Designing a minibinder against a DUF5615 domain-containing protein

The target is a DUF5615 domain-containing protein from the DPANN group: MSPSEFLLDENIPKSVKQFIESAGFKVKYMPKGVMNSKAASLARETASVFVSRDSDFLNTSRFPPKQFSGMIIFAIHPPKPEKLVRTLSLFLSEVNEFEGRLFVIGEEGFEIIEG

The starting minibinder has 71 residues: MTTEEKLEKLGKKFLKQIDNGEKFDKKEAKEFQNLMKEAYKEGKKSYSKGMSKKDAIEILLVLFEFLQKNQ

Here is the predicted structure of the unmutated complex.
Amino acid sequence: MSPSEFLLDENIPKSVKQFIESAGFKVKYMPKGVMNSKAASLARETASVFVSRDSDFLNTSRFPPKQFSGMIIFAIHPPKPEKLVRTLSLFLSEVNEFEGRLFVIGEEGFEIIEG
Amino acid sequence: MTTEEKLEKLGKKFLKQIDNGEKFDKKEAKEFQNLMKEAYKEGKKSYSKGMSKKDAIEILLVLFEFLQKNQ
């Protein structure tokens, strides 16, 4: 299995990036100020697992999960960094394959939306 | 020792410390993080027959939070 690389939307806290790195994954931030369509293009082009808090990415007509190497959308309000890290850790402990799937991570678990 | 064997040994130690409410050693916590990175770079799983991925990630979270508090 090829190692997964994560690509984070700009509004994802630094501690989330640090946690992903500590788990051994490569991770980068999306360039600042890019629009959602460009962010999606970059994620597809780099075959990265895309991480965001923006509910626009839940629109599967605009962002078909099958076109991505994985999408993880946090639905946690307020998005406290420590909550994001904790819920992501539970997610990573359960999920090994991201390709073609949209994951929605909430306070108590996650949902899988296949394209 | 292999990276996987080191992870298992240190991981079992941390699991016992977590269960007993014992303090962690900062140097050992950082070592565990480095071993996770090494295992990933080697294309190996982050777990062994004696330690599941779930256990490894759970330990990692606890150590991550510990290190955040202790700079």

All structures here are computer models, and all binding outcomes are predicted from them rather than measured.

What does I57F, in the binder's third helix, do to the complex? Predicted affinity increases. The isoleucine rests against target S89 and S93. Phenylalanine keeps the S93 contact, reaches target A23 and L92, and forms a backbone hydrogen bond with S89. Binder K37 also meets target G24, and binder K53 meets S93. The larger ring probably covers nonpolar surface that isoleucine cannot reach. This design becomes the parent sequence, on which further substitutions are made.

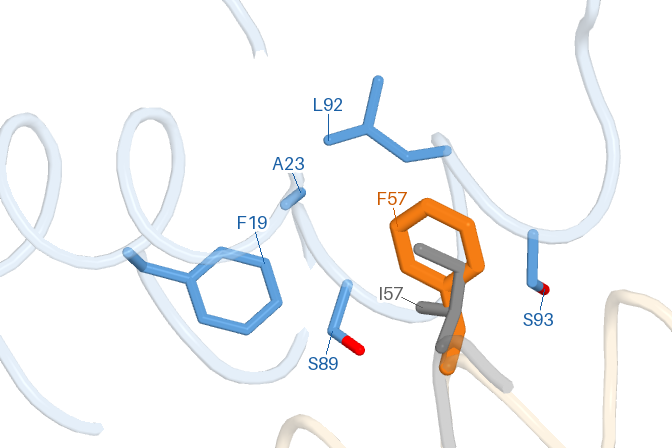
I57F is shown with the old side chain in gray, the new one in orange, and target F19, A23, S89, L92 and S93 in blue. Each close-up shows one of several predicted models, with close polar atoms joined by dashes; the description keeps to bonds found in a majority of the models.

How does a design combining F57G, L61Y and F64I in the third helix fare? Computed binding goes down sharply. In the parent sequence, binder F57 touches target A23, L92 and S93, binder L61 touches target R86 and S89, and binder F64 touches target Q18, F19 and V85. The variant cannot be placed reliably on the target, so its contacts are unknown. Removing the rings at 57 and 64, crowding position 61 or loosening the helix with glycine could each contribute. None of these substitutions is kept.

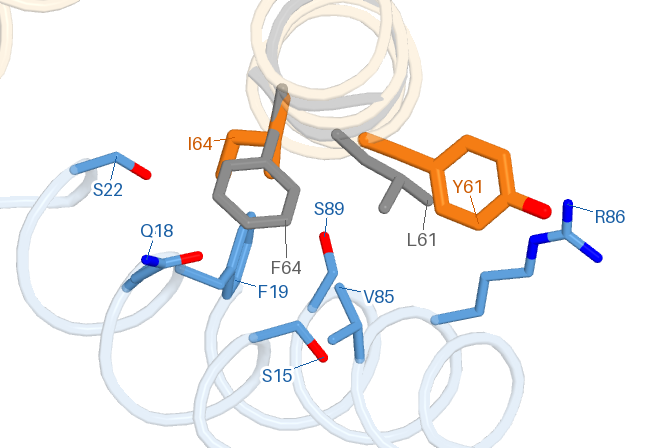
F64I and L61Y are laid onto the parent's pose beside target Q18, F19, V85, R86 and S89.

What happens with L60Y, on the same helix? It is predicted to destabilize the complex severely. The leucine nestles against F19, S22 and A23 on a target helix, while the tyrosine design yields no trustworthy bound arrangement. A plausible reading is that this spot fits a compact aliphatic side chain and lacks room for a long, rigid ring with a polar tip. Leucine stays.

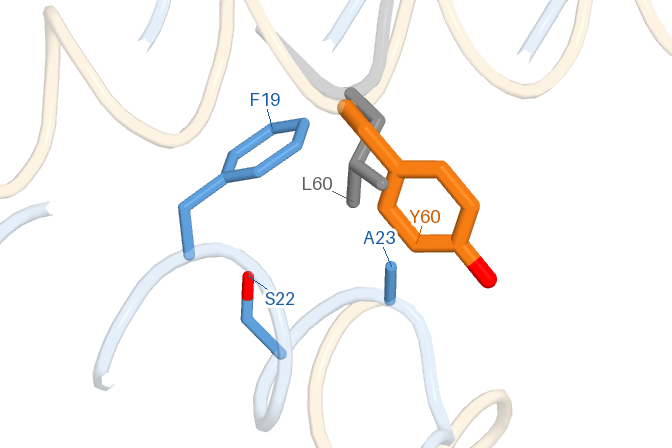
L60Y appears with target F19, S22 and A23.

One helical turn along, what is the effect of F64S? Predicted affinity decreases greatly. The ring lies across target Q18, F19 and V85, spanning two helices. Serine gives up that packing for a hydrogen bond to target S22. Elsewhere, binder F57 gains contact with target F19, but binder K53 loses its hydrogen bond to the backbone of target V95. A small polar group seems a poor exchange for broad hydrophobic coverage, and the parent sequence keeps F64.

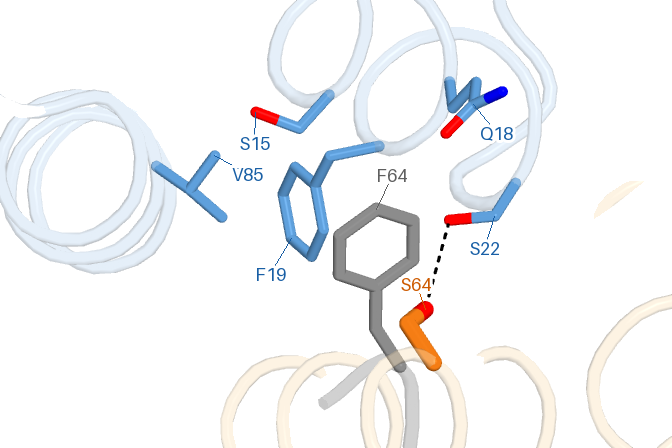
F64S is drawn among target S15, Q18, F19, S22 and V85.

How does the neighboring substitution E65F turn out? Computed binding goes up. Glutamate forms a salt bridge with target R86, whereas phenylalanine lies against target E82, V85 and R86, and binder L61 now reaches V85 too. An exposed salt bridge is often worth little because water competes for both charges. The ring likely gains more by covering the valine and the hydrocarbon portions of the charged side chains. E65F joins the parent sequence.

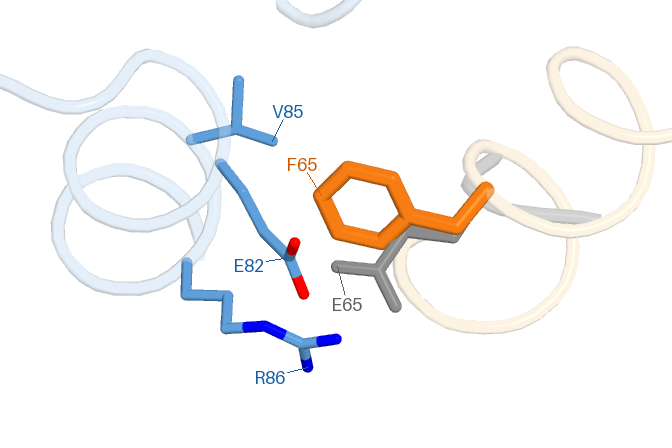
E65F is shown beside target E82, V85 and R86.

What follows from L61E, in the middle of the third helix? Predicted affinity decreases. Leucine contacts target F19, V85, R86 and S89. Glutamate stays against R86 and S89, adding a salt bridge to the former and a hydrogen bond to the latter, but it leaves F19 and V85. The polar links apparently fail to repay the lost packing and the cost of partly burying a charge. The substitution is dropped.

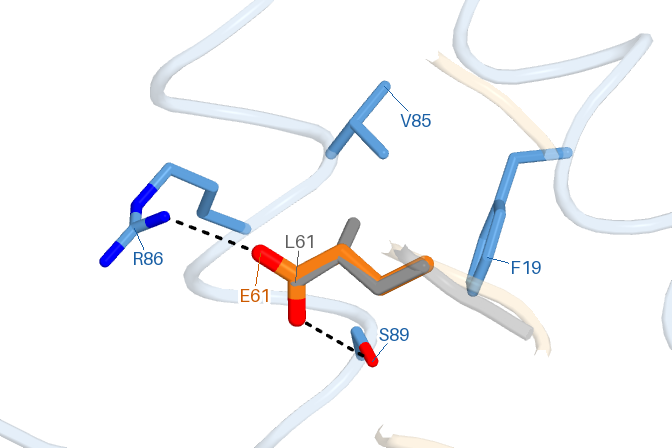
L61E is drawn with target F19, V85, R86 and S89.

In the binder's second helix, what does Y40Q do? It is predicted to stabilize the complex. Tyrosine sits against the target's loop residues P3, G24 and F25 and hydrogen bonds to the backbone of target S4. Glutamine has the same packing partners without that bond, so the contacts do not explain the gain. Perhaps a slimmer, more flexible side chain settles more easily against these loops. Q40 is carried forward.

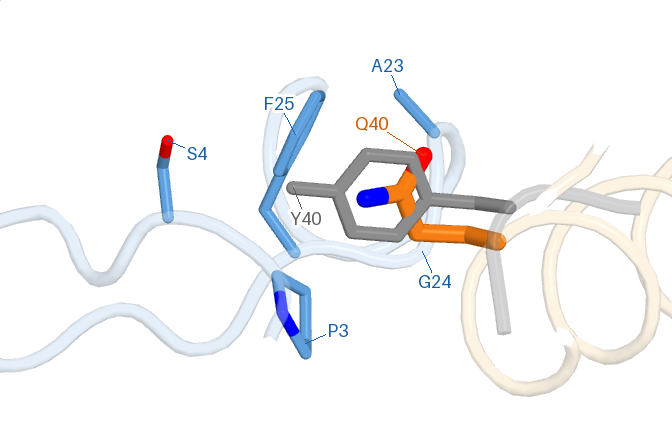
Y40Q appears with target P3, S4, A23, G24 and F25.

With Q40 in the binder, how does L61E fare? Computed binding goes down. Glutamate again trades leucine's contacts with target F19 and V85 for a salt bridge to target R86 and a hydrogen bond to target S89. Binder Q40 also loses touch with target P3. The apparent preference for a nonpolar residue at 61 survives the change on the other helix, and leucine remains.

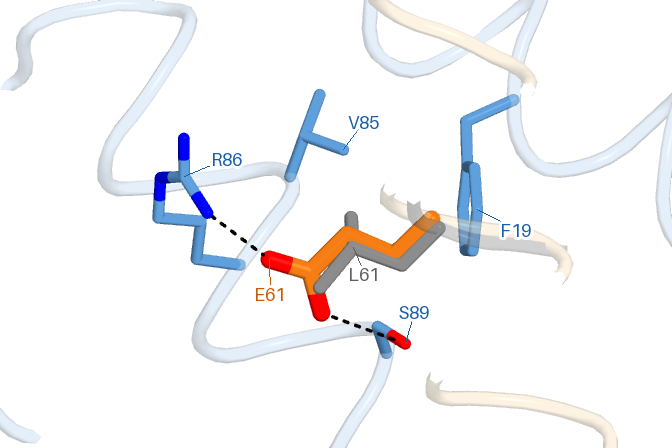
L61E, in the binder carrying Q40, is shown beside target F19, V85, R86 and S89.

What comes of combining M36F and K41R in the second helix with I59V in the third? Together they increase predicted affinity. Binder M36 only grazes target S22 and A23, while F36 rests against A23. Binder R41 reaches target G24, where lysine has no lasting contact, and neither residue at 59 engages the target steadily. Binder Q33 gains target S22, and binder Q40 shifts from target P3 to A23, while binder F57 loses A23 and its backbone hydrogen bond with target S89. Closer seating of the second helix may explain the gain, but no single substitution can be credited. All three enter the parent sequence.

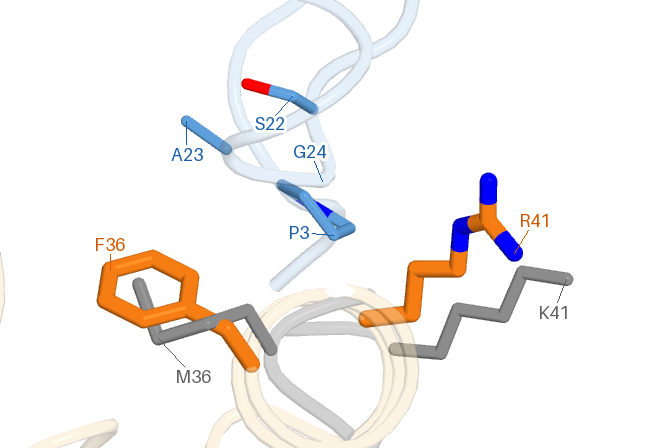
M36F and K41R are drawn with target P3, S22, A23 and G24.

What does F57Y do by adding a hydroxyl to this third-helix ring? Computed binding stays about level. Either ring lies against target L92 and S93, and a new contact between binder K54 and target E94 brings no clear benefit. The shared aromatic ring seems to be what counts here. The parent sequence retains F57.

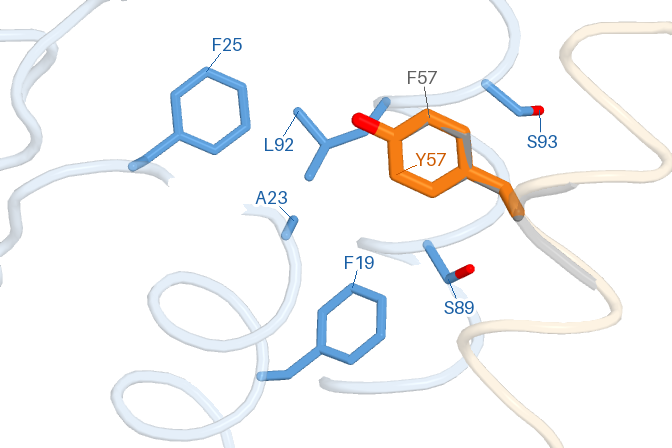
F57Y is shown among target F19, A23, F25, S89, L92 and S93.

How does the complex respond to V62D, which puts a negative charge on the third helix? Predicted affinity is essentially unchanged. Neither valine nor aspartate makes a persistent contact with the target, which probably explains why a charge is tolerated right beside binder L61. V62D is not adopted.

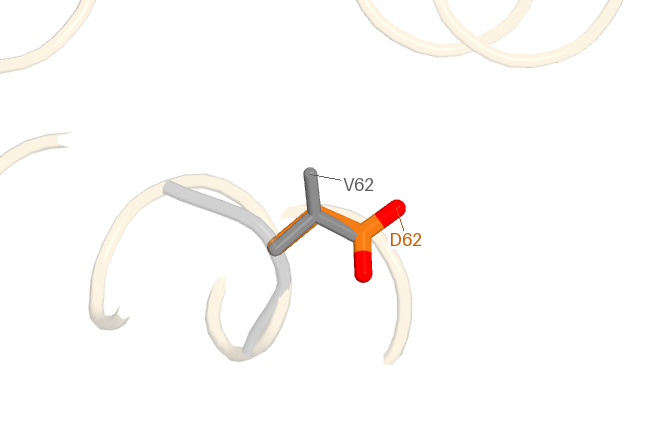
V62D is shown with no target residue near enough to draw.

What is the result of L61E now that the binder carries F36, R41 and V59? The substitution is predicted to destabilize the complex. Glutamate touches target R86 and S89 and hydrogen bonds to S89, this time without a salt bridge. Leucine's contacts with target F19 and V85 disappear, as in both earlier L61E designs, making their loss the likeliest common cause. L61 is kept.

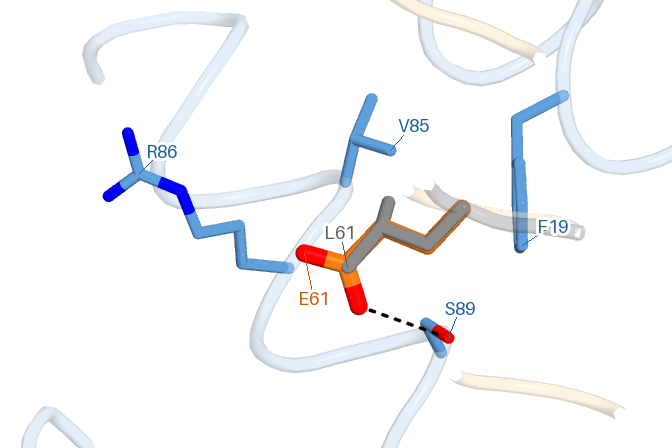
L61E, in the binder carrying F36, R41 and V59, appears with target F19, V85, R86 and S89.

What happens when Q40Y returns the starting residue to the second helix? Predicted affinity decreases. Glutamine contacts target A23, G24 and F25, while tyrosine keeps G24 and F25 but takes target P3 in place of A23. The A23 contact cannot be the whole reason, since glutamine is also favored in the Y40Q design, which lacks it. The preference holds in both directions though its cause is unclear, and Q40 stays.

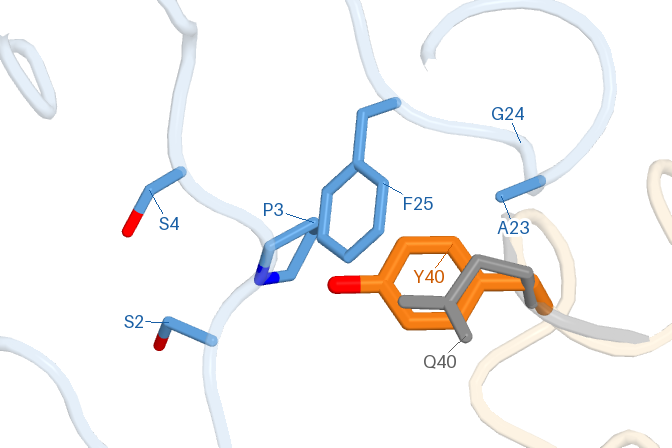
Q40Y is drawn beside target S2, P3, S4, A23, G24 and F25.

How does K37R, an exchange of positive residues on the second helix, turn out? Computed binding hardly moves. Lysine and arginine both lie against target S22 and G24, and arginine's broader charged group finds no new partner. Either long side chain appears adequate, and the parent sequence keeps lysine.

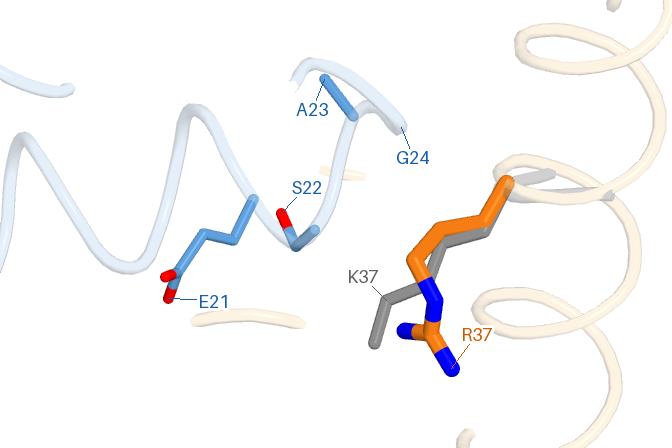
K37R appears with target E21, S22, A23 and G24.

What does F36A do at the adjacent position? Predicted affinity decreases steeply. Phenylalanine presses against target A23, whereas alanine only brushes target S22, A23 and G24. The loss spreads, as binder K37 parts from S22 and G24 and binder Q40 parts from A23. Bulk at 36 therefore seems to help seat this whole stretch of helix, although the comparison does not show that phenylalanine outdoes the original methionine. F36 is retained.

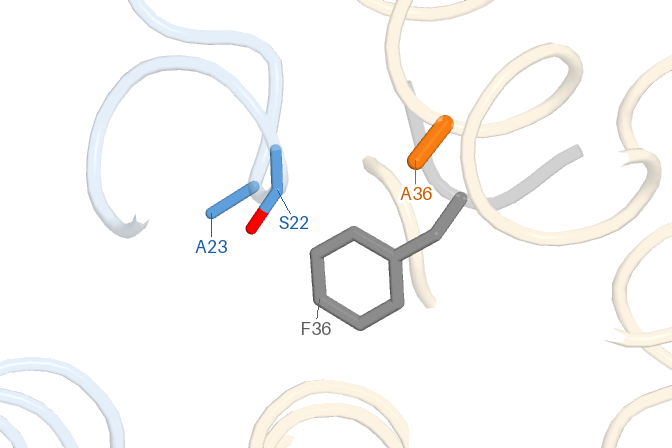
F36A is shown beside target S22 and A23.

What is the effect of R41M, which removes a charge from the second helix? The predicted stability of the complex is about the same. Methionine touches target G24 just as arginine does, suggesting that this contact needs no positive charge. The parent sequence keeps R41.

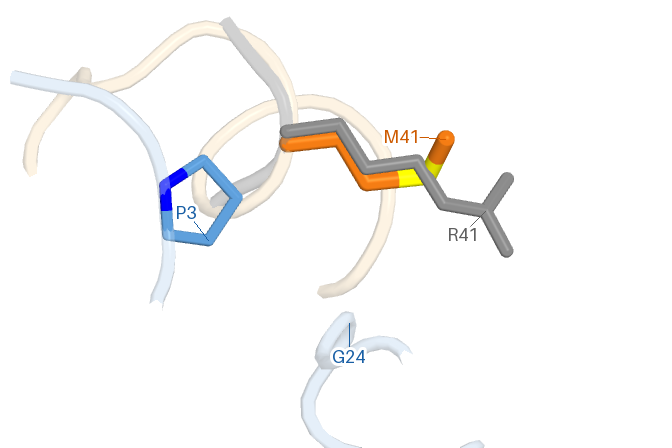
R41M is drawn with target P3 and G24.

The best design overall carries M36F, Y40Q, K41R, I57F, I59V and E65F, and its predicted affinity is far higher than that of the starting binder. Its sequence is: MTTEEKLEKLGKKFLKQIDNGEKFDKKEAKEFQNLFKEAQREGKKSYSKGMSKKDAFEVLLVLFFFLQKNQ

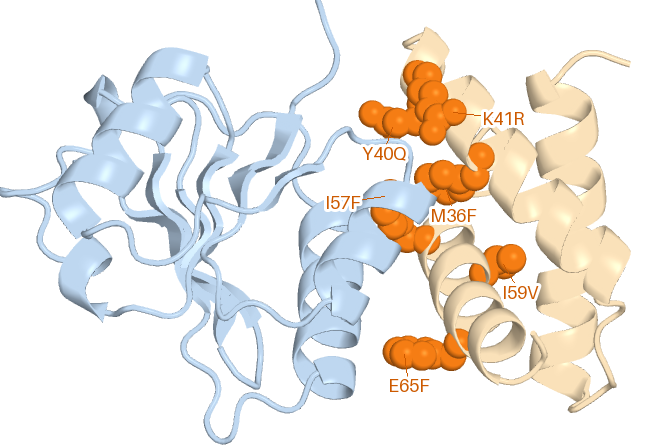
The whole final complex is shown with the target in pale blue, the binder in pale orange, and side chains that differ from the start as orange spheres.

Against this target, the predictions favor a hydrophobic face on the binder's third helix. It has an aromatic ring at 57 against target L92 and S93, leucine at 60 against target F19, S22 and A23, and leucine at 61 reaching target F19 and V85. Phenylalanine at 64 covers target Q18, F19 and V85, and another at 65 covers target E82, V85 and R86. Hydrogen bonds flank this face, from binder K53 to target L92 and N96 and from binder Q68 to target Q18, though no substitution tests their value.

On the second helix, the predictions favor a bulky residue at 36 over target A23, and glutamine rather than tyrosine at 40 beside target G24 and F25. Binder positions 37, 41 and 62 tolerate the alternatives tried. The choices to avoid are tyrosine at 60, alanine at 36, serine at 64 and glutamate at 61. At 61, 64 and 65 alike, computed binding is higher with nonpolar packing than with the hydrogen bond or salt bridge that a polar side chain offers in its place.